# An antibody Fv against a bacterial GIY-YIG domain-containing protein

Target sequence: MYTVYILQNQTTQRHYIGHTKDLKHRLNRHNTGRNVSTKSSGKWAVVYRETFSDKKNAWTRETQIKKYKGGEAFKKLLQ

Starting Fv, with heavy (HC) and light (LC) chains each numbered sequentially: VH: QVQLVQSGAEVKKPGASVKVSCKASGYDFTVYYLHWVRQAPGQRLEWMGDISPLLGDAGYNQKFKGRVTITRDTSASTAYMELSSLRSEDTAVYYCARLVDSYRLSWGQGTLVTVSS VL: DIVMTQSPLSLPVTPGEPASISCRSRQSREYRKYLKLLAWYLQKPGQSPQLLIYKVSNRASGVPDRFSGSGSGTDFTLKISRVEAEDVGVYYCFQNAGGRLTFGGGTKLEIK

Modelled complex:
């Protein structure tokens, strides 16, 4: 079971997009500053999640979401 | 469509405890932080704490140290705030609120808790 | 800790006249970075607060252009160019400092 997720920093509003087999563990790492990509940014919230049984499908979805570049498709995803 | 529906008003005596519920609908409950904010009659809004529904961990305003407990039940899409050792100055409207985009709070309808002897 | 002080506490205004509300934040230097997200809320009588201004100067959706926000450093201002009867209520400045939410003491706007 793979989860594609989007985090948003509660203060800076920056987004982080990834996939994981354990979202609880991954969010905890982001919030304790153990992930280099998010460690300096403060508290993160999960704002989107979507599950897949196949890693390739999860990676494909993650890549698709990253291609939205924060545009209208991205905003609709988070509505 | 997104709704936060809180439990009804309560009247309590000093020294008792109160537990207010906040049922979420219209979105994935594990997404976004939920906050608790209270407002005594004629007073400012006062942040009490928050919870990550995914992790279940809570953060608190030190003013309420030891008296407030924030929890959630993901299967019921419901968050809870329990305030113990009630005093008359705890008479207030208690709100749950969902924080979106770092500054946008979507509020529940509020729960009046009256503490009187 | 963070303390947000508003002035005035009470603001009676004749309809059609301008109004100005100030908010000053006192906090350790380390928290000043969060002031770029300073927001203003209006709580109308009997209602929960509603967002007016975010990130110091951006109007929320549906907020009339007679509302404007400005500020720098630790001092912020909300202005209403022409007050209308529907603007009555209590105005709060708001800061999210890394998940800790702080509200100002409020400014009650009234029609005189």
């Amino acid at each position: 079971m793979y989860t594609v997720y989007i985090l948003q920093n509660q203060t800076t509003q920056r987004h982080y997009i990834g996939h994981t087999k354990d979202l609880k563990h991954r969010l905890n790492r982001h919030n304790t500053g153990r992930n280099v990509s998010t460690k300096s940014s403060g508290k993160w919230a999960v704002v989107y999640r979507e599950t897949f049984s196949d890693k390739k499908n999860a990676w494909t979805r993650e890549t698709q979401i990253k291609k939205y570049k924060g545009g209208e498709a991205f905003k609709k995803l988070l509505q | 469509q997104v709704q936060l529906v809180q439990s009804g008003a309560e009247v309590k005596k000093p020294g008792a405890s109160v537990k207010v519920s906040c049922k979420a609908s219209g979105y994935d409950f594990t997404v976004y932080y939920l906050h608790w904010v209270r407002q005594a009659p004629g007073q400012r809004l006062e942040w009490m704490g928050d919870i990550s529904p995914l992790l279940g961990d809570a953060g608190y305003n030190q003013k309420f140290k030891g008296r407030v407990t924030i929890t959630r039940d993901t299967s019921a899409s419901t968050a809870y705030m329990e305030l113990s050792s009630l005093r008359s100055e705890d008479t207030a409207v208690y709100y749950c609120a969902r924080l979106v985009d770092s500054y946008r709070l979507s509020w529940g309808q509020g729960t009046l808790v009256t503490v009187s002897s | 800790d963070i303390v947000m002080t508003q002035s005035p506490l009470s603001l009676p205004v004749t309809p059609g006249e301008p109004a100005s509300i100030s908010c000053r934040s006192r906090q350790s230097r380390e928290y000043r970075k969060y002031l770029k997200l300073l927001a203003w809320y209006l709580q109308k009588p009997g209602q929960s607060p509603q967002l007016l201004i975010y990130k110091v100067s951006n109007r929320a959706s549906g907020v009339p252009d007679r509302f404007s926000g400005s500020g720098s450093g630790t001092d912020f201002t909300l202005k209403i160019s022409r007050v209308e009867a529907e603007d009555v209520g209590v105005y709060y400045c708001f800061q999210n400092a890394g998940g800790r939410l702080t509200f100002g003491g409020g400014t009650k706007l009234e029609i005189k």

All structures and binding changes described here are predictions rather than measurements.

## The heavy-chain loops and the target's strands

The first mutant changes HC histidine 35 to serine, serine 52 to lysine and aspartate 101 to glycine. HC His35 and Ser52 only graze target Gln10 and Leu27, respectively, while HC Asp101 hydrogen-bonds to target Gln8 and, through its backbone, Gln13. What the mutations produce is much weaker predicted binding, with no reliable pose. Losing the Gln8 bond may contribute, but the three effects cannot be separated.

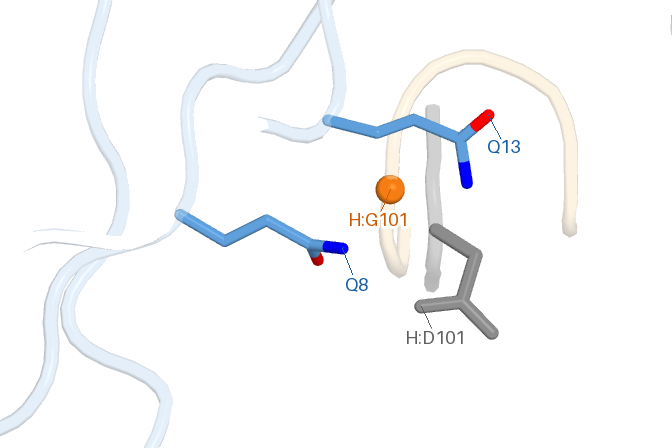
HC aspartate 101 to glycine, overlaid on the starting pose near target Gln8 and Gln13, with the old side chain gray, the new orange and the target blue. Here and below, any dashes link polar atoms that lie close in one sampled model; the discussion ignores those that don't recur across predictions.

The second changes HC aspartate 50 to valine, aspartate 101 to glutamate and serine 102 to threonine. HC Asp50 forms a salt bridge with target Lys43, HC Asp101 bonds to Gln8 and Gln13, and HC Ser102 bonds to the target backbone at Gln10 and Thr11. The predicted effect on binding is strongly unfavorable. No dependable complex emerges, perhaps because valine cannot pair with lysine, although two other polar contacts are altered simultaneously.

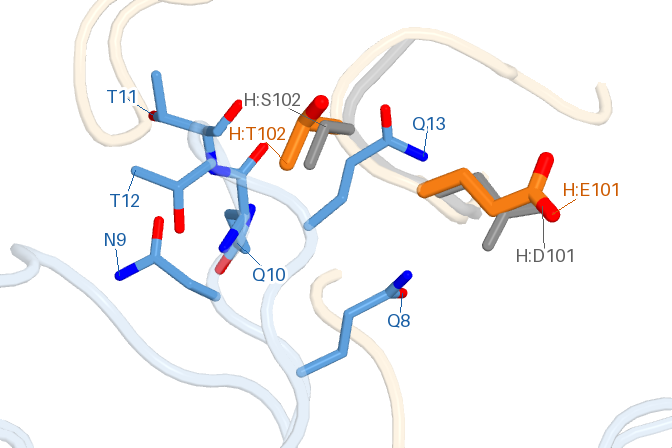
HC serine 102 to threonine and aspartate 101 to glutamate, overlaid on the starting pose beside target Gln8 through Gln13.

Next come HC threonine 30 to glutamate, valine 31 to phenylalanine and tyrosine 103 to phenylalanine. The original residues, in order, hydrogen-bond to target Arg49, rest on Val46 and Val47, and brush Gln13. As far as predicted binding goes, the combination is beneficial, and it becomes the current lead. HC Glu30 forms a salt bridge with Arg49, HC Phe31 covers the target strand from Val46 to Arg49, and HC Phe103 lies against Gln13. HC Leu99 also meets Gln10, while HC Tyr33 loses a bond to the Trp44 backbone. Charge pairing and broader packing plausibly explain the gain, though no single mutation can be credited.

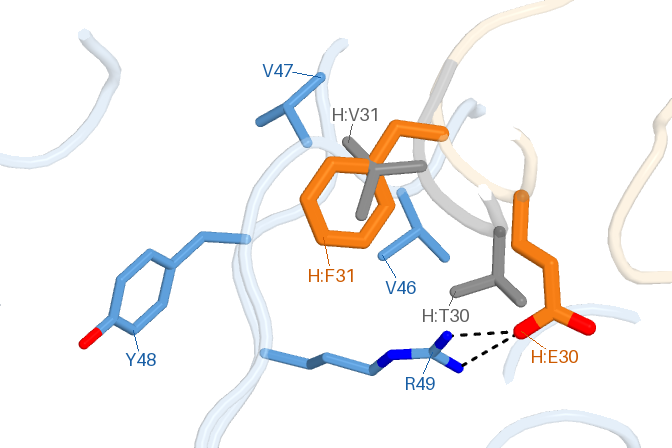
HC valine 31 to phenylalanine and threonine 30 to glutamate, with target Val46 through Arg49.

The fourth mutant changes HC aspartate 101 to glutamine and phenylalanine 103 to tyrosine, at residues contacting target Gln8 and Gln13, respectively. Should both be adopted, the target is expected to be held far more weakly. Without a credible pose, the cause could be either mutation or their combination within CDR-H3.

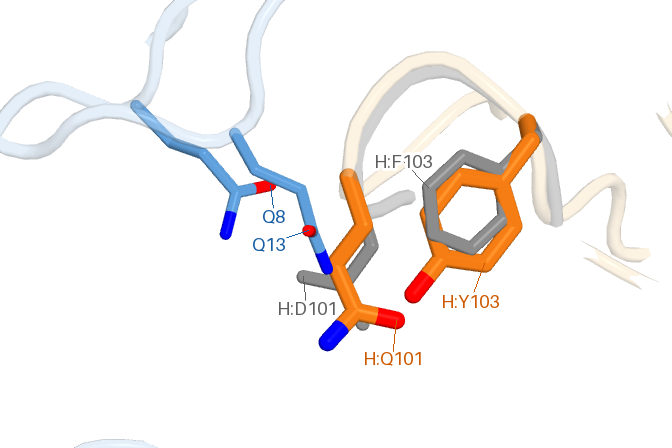
HC aspartate 101 to glutamine and phenylalanine 103 to tyrosine, overlaid on the lead's pose near target Gln8 and Gln13.

HC phenylalanine 31 to leucine is then paired with HC aspartate 101 to glycine. The ring spans target Val46 to Arg49, and the aspartate bonds to Gln8 through both side chain and backbone. Where these mutations are made, predicted affinity falls steeply. Placement is again uncertain; reduced strand coverage and the missing carboxylate are both possible causes.

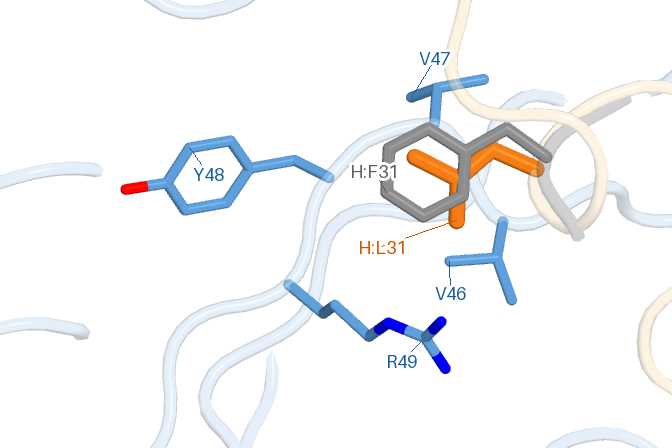
HC phenylalanine 31 to leucine, overlaid on the lead's pose against target Val46 through Arg49.

The sixth mutant changes HC tyrosine 32 to phenylalanine and serine 102 to glycine. HC Tyr32 shares a backbone hydrogen bond with target Val46 and leans on Val47, while HC Ser102 now rests against Thr11. The pair produces essentially unaltered predicted binding and is not retained. HC Phe32 preserves both contacts, and HC Gly102 merely skims the target. Neither hydroxyl appears essential.

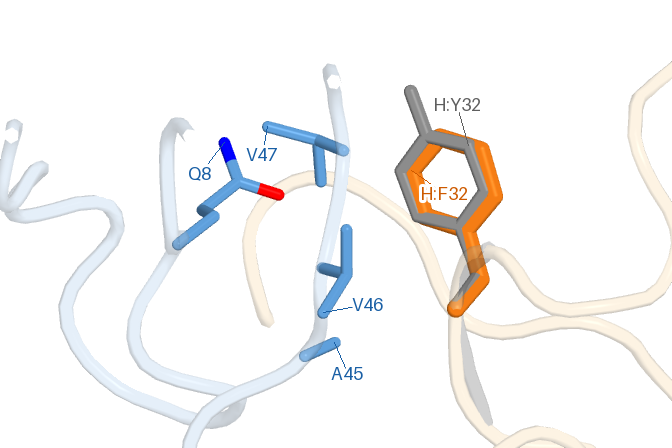
HC tyrosine 32 to phenylalanine, with target Gln8, Ala45, Val46 and Val47.

## CDR-H2 and the target's helical flank

HC aspartate 50 to asparagine is tested alone. In the current lead this aspartate only grazes target Gln10, although it paired with Lys43 in the starting model. The computed effect on binding is severely unfavorable, leaving no trustworthy pose. The lead's contacts do not explain this, but asparagine is so similar in size that the charge probably matters.

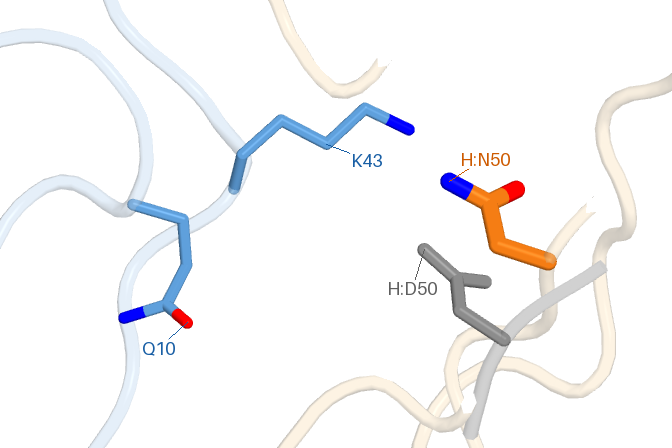
HC aspartate 50 to asparagine, with target Gln10 and Lys43.

The eighth mutant combines HC serine 52 to isoleucine, HC leucine 55 to arginine and LC glycine 98 to arginine. HC Leu55 lies on the target helix at Lys24, Leu27 and Asn28; HC Ser52 and LC Gly98 make marginal contact with Leu27 and Thr11. For predicted binding, the set is highly detrimental. No convincing arrangement is found. Arginine beside Lys24 could be repelled, and all three larger side chains could cause crowding.

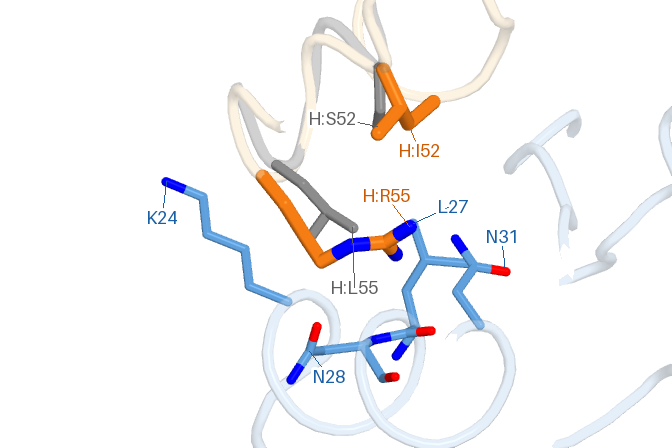
HC leucine 55 to arginine and serine 52 to isoleucine, overlaid on the lead's pose near target Lys24, Leu27, Asn28 and Asn31.

## The strand edge and the loop around target Thr11

HC tyrosine 32 to asparagine replaces the residue that bonds to the target's Val46 backbone and covers Val47. Should it be adopted, the target is predicted to be held much more weakly, in no well-defined orientation. Asparagine could in principle make the same backbone bond, so the ring probably supplies necessary packing or supports CDR-H1.

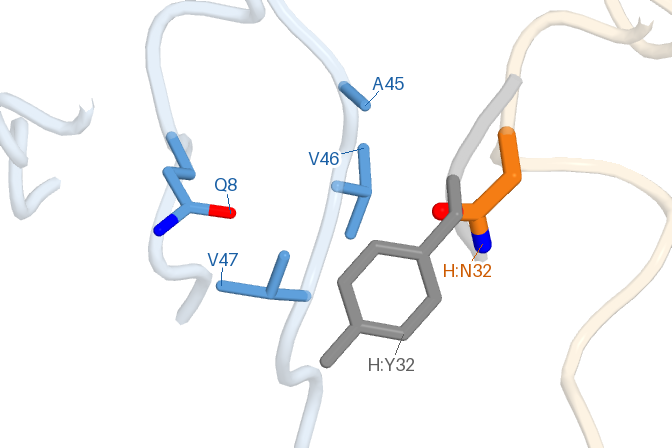
HC tyrosine 32 to asparagine, with target Gln8 and Ala45 through Val47.

LC asparagine 96 to valine alters a CDR-L3 residue that hydrogen-bonds to the target's Gln10 backbone and sits against Thr11. With this mutation, modelled affinity drops sharply and the pose becomes unreliable. Valine removes a polar group and branches close to the backbone, and that shape may fit poorly against the target loop.

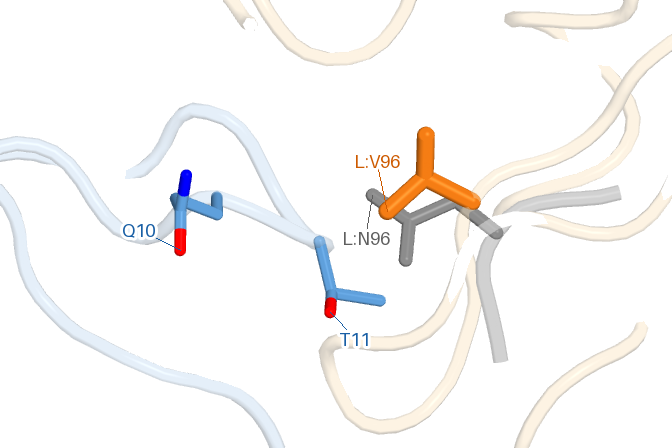
LC asparagine 96 to valine, with target Gln10 and Thr11.

The eleventh mutant changes HC tyrosine 32 to tryptophan and LC tyrosine 34 to phenylalanine. The first tyrosine contacts target Val46 and Val47, the second Thr11. The result is practically unaltered predicted binding, so the current lead stands. Both new rings keep those contacts, and HC Trp32 also reaches Gln8. Elsewhere, HC Tyr33 regains its Trp44 bond and LC Leu37 meets Thr11, while HC Leu99 leaves Gln10. HC position 32 seems to need an aromatic ring without preferring a particular one.

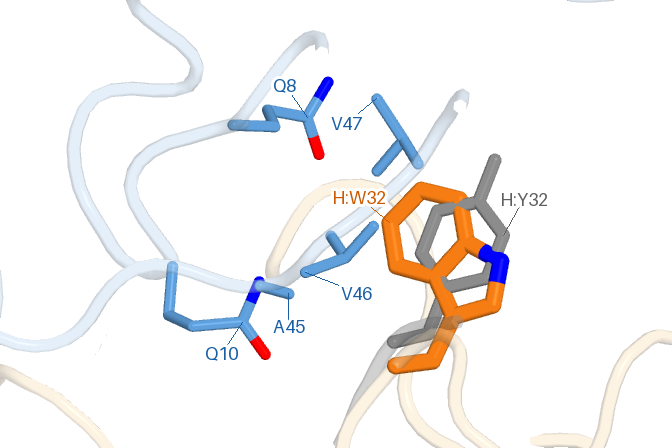
HC tyrosine 32 to tryptophan, with target Gln8, Gln10 and Ala45 through Val47.

The twelfth changes HC aspartate 28 to tyrosine, phenylalanine 31 to glycine and leucine 54 to tyrosine. These residues respectively pair with target Arg49, cover Val46 to Arg49, and nestle against Leu23, Lys24 and Leu27. The predicted effect on binding is heavily unfavorable. The complex cannot be modelled with confidence, plausibly because a salt bridge and a broad packing surface disappear while the helix contact is enlarged.

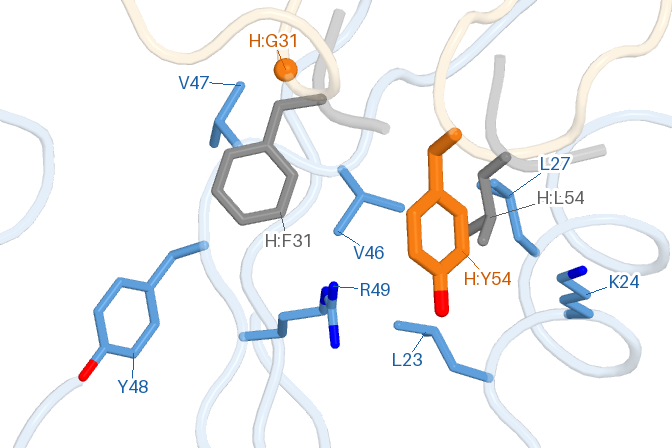
HC leucine 54 to tyrosine and phenylalanine 31 to glycine, with target Leu23, Lys24, Leu27 and Val46 through Arg49.

## CDR-H3 and its neighbors around target Gln8

HC aspartate 101 to threonine, made alone, replaces the residue bonded twice to target Gln8. As far as predicted binding goes, it is very detrimental, and no stable placement is identified. A short, branched side chain may be unable to reach Gln8 or may distort the loop.

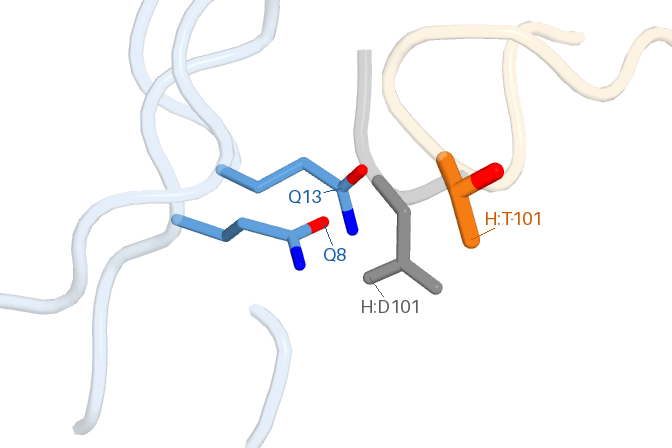
HC aspartate 101 to threonine, with target Gln8 and Gln13.

The next mutant changes HC tyrosine 33 to serine, leucine 99 to threonine and phenylalanine 103 to histidine. HC Tyr33 lies among target Gln10, Lys43 and Ala45 and hydrogen-bonds to Asn31; the other two contact Gln10 and Gln13, respectively. Should these mutations be adopted, the expected hold on the target is far weaker. The pose is unresolved, but each replacement is smaller and more polar, suggesting lost packing.

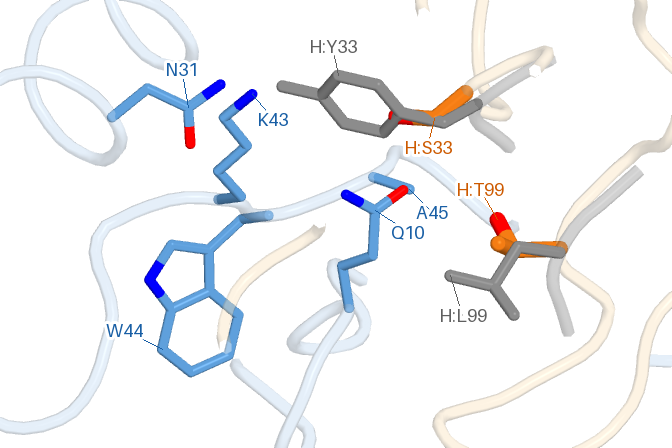
HC tyrosine 33 to serine and leucine 99 to threonine, overlaid on the lead's pose near target Gln10, Asn31 and Lys43 through Ala45.

HC valine 100 to glycine removes a side chain that scarcely reaches target Gln8. Where it is made, predicted affinity climbs, and this mutant becomes the current lead. The backbones of HC Gly100, Ser102 and Phe103 all now bond to target Gln13, and that of LC Gly99 bonds to Lys43. An unfavorable approach of HC Arg72 to target Lys24 disappears, as do the HC Leu99 contact with Gln10 and the HC Asp101 backbone bond to Gln8. Glycine probably lets CDR-H3 settle into a shape that valine hinders.

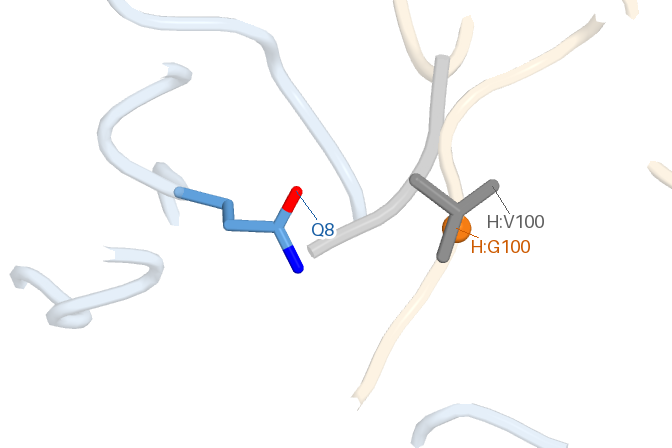
HC valine 100 to glycine, with target Gln8.

The sixteenth mutant changes HC leucine 34 to isoleucine and aspartate 101 to glutamine. The leucine has no persistent target contact, and the aspartate bonds to target Gln8. What the pair produces is much tighter predicted binding, making it the current lead. HC Gln101 bonds to both Gln8 and His15 and rests against Leu78, while HC Ile34 still makes no steady contact. HC Gly100 gains a backbone bond to Gln8 and HC Tyr33 one to the Trp44 backbone, although LC Gly99 releases Lys43.

Glutamine's longer reach is an attractive explanation, but the same mutation appeared in the much weaker fourth mutant. Its value may therefore depend on HC Gly100, Phe103 or Ile34.

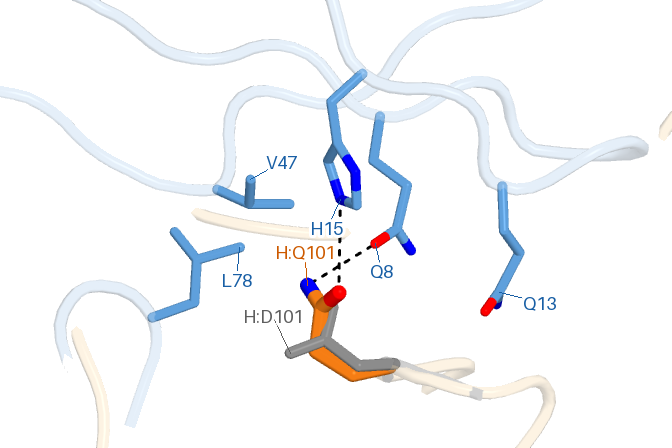
HC aspartate 101 to glutamine, with target Gln8, Gln13, His15, Val47 and Leu78.

HC tyrosine 33 to leucine is next combined with HC glycine 100 to aspartate. The tyrosine contacts target Gln10, Asn31 and Lys43 through Ala45, and the glycine backbone bonds to Gln8 and Gln13. The computed effect on binding is strongly unfavorable. HC Leu33 keeps only Gln10 and Lys43, and HC Asp100 hardly engages the target. HC Gln101 trades its side-chain bonds for a backbone bond to Gln8, and HC Ser102 releases Gln13. A few new packing contacts apparently cannot offset the loss of the ring and the disrupted CDR-H3 network.

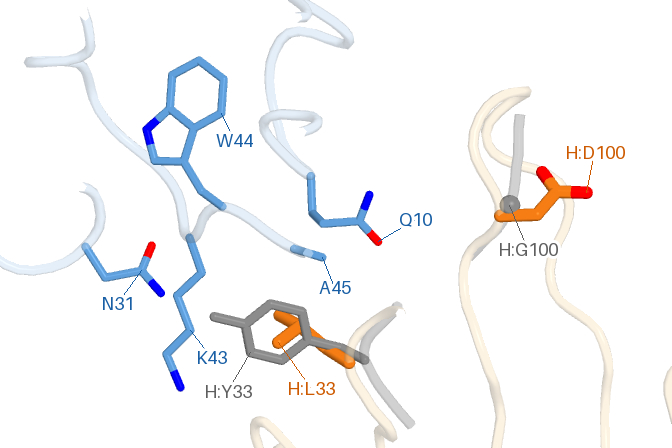
HC tyrosine 33 to leucine and glycine 100 to aspartate, with target Gln10, Asn31 and Lys43 through Ala45.

## Target Arg49 and CDR-L3

The eighteenth mutant changes HC glutamate 30 to threonine and LC asparagine 96 to alanine. The glutamate pairs with target Arg49, and the asparagine bonds to the Gln10 and Thr11 backbone. For predicted binding, the pair is roughly neutral, and it is not kept. HC Thr30 hydrogen-bonds to Arg49, LC Ala96 retains a backbone bond to Thr11, and LC Leu37 loses contact with Thr11. Neither replaced side chain seems indispensable here. Since alanine also lacks the amide, the earlier loss with valine more likely reflects shape, although the leads differ.

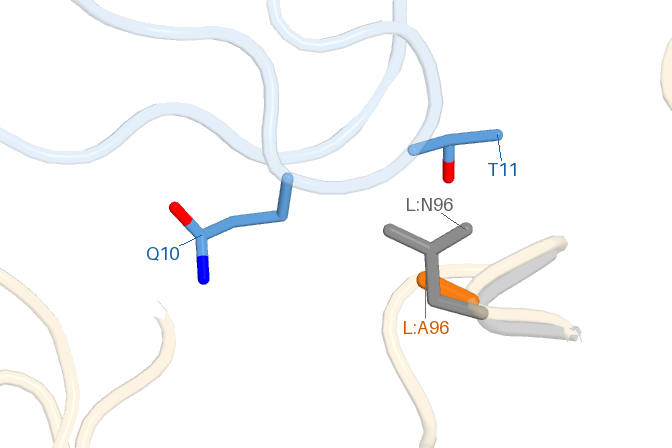
LC asparagine 96 to alanine, with target Gln10 and Thr11.

## What the target wants from a binder

The best design is the sixteenth mutant, carrying HC Glu30, Phe31, Ile34, Gly100, Gln101 and Phe103. Its interface is modelled with confidence, and its predicted binding far exceeds that of the starting Fv.

Final sequence: VH: QVQLVQSGAEVKKPGASVKVSCKASGYDFEFYYIHWVRQAPGQRLEWMGDISPLLGDAGYNQKFKGRVTITRDTSASTAYMELSSLRSEDTAVYYCARLGQSFRLSWGQGTLVTVSS VL: DIVMTQSPLSLPVTPGEPASISCRSRQSREYRKYLKLLAWYLQKPGQSPQLLIYKVSNRASGVPDRFSGSGSGTDFTLKISRVEAEDVGVYYCFQNAGGRLTFGGGTKLEIK

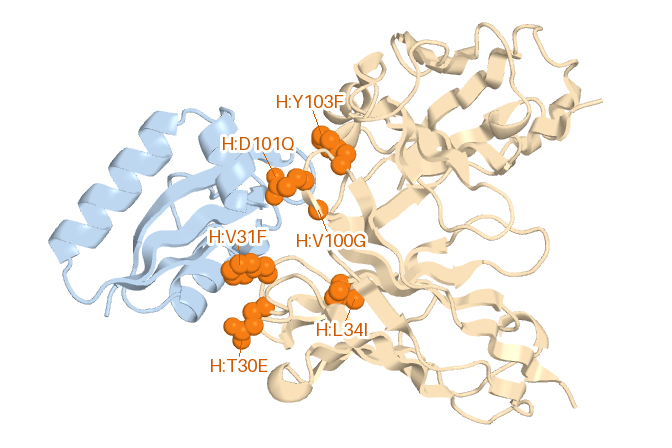
The final complex, with the target pale blue, the binder pale orange and side chains that differ from the start as orange spheres.

Along the target strand from Val46 to Arg49, the predictions favor aromatic residues at HC 31 and 32, with HC Asp28 and either glutamate or threonine at HC 30 facing Arg49. HC Tyr33 supplies both packing and hydrogen bonds around target Asn31 and Trp44, HC Asp50 complements Lys43, and HC Leu54 and Leu55 cover the helix.

In CDR-H3, they favor glycine at HC 100, allowing backbone bonds to target Gln8 and Gln13. Alongside Ile34 and Phe103, glutamine at HC 101 extends this network to target His15 and Leu78. The light chain cradles target Thr11 with a ring at LC 34, leucine at LC 37, and asparagine or alanine at LC 96.

The predictions disfavor neutralizing HC Asp50, or placing asparagine at HC 32, threonine at HC 101 or valine at LC 96. Shrinking HC 31 or 33, putting glycine at HC 101 and adding bulk or positive charge near the target helix also look unwise, though those mutations appear only in combinations.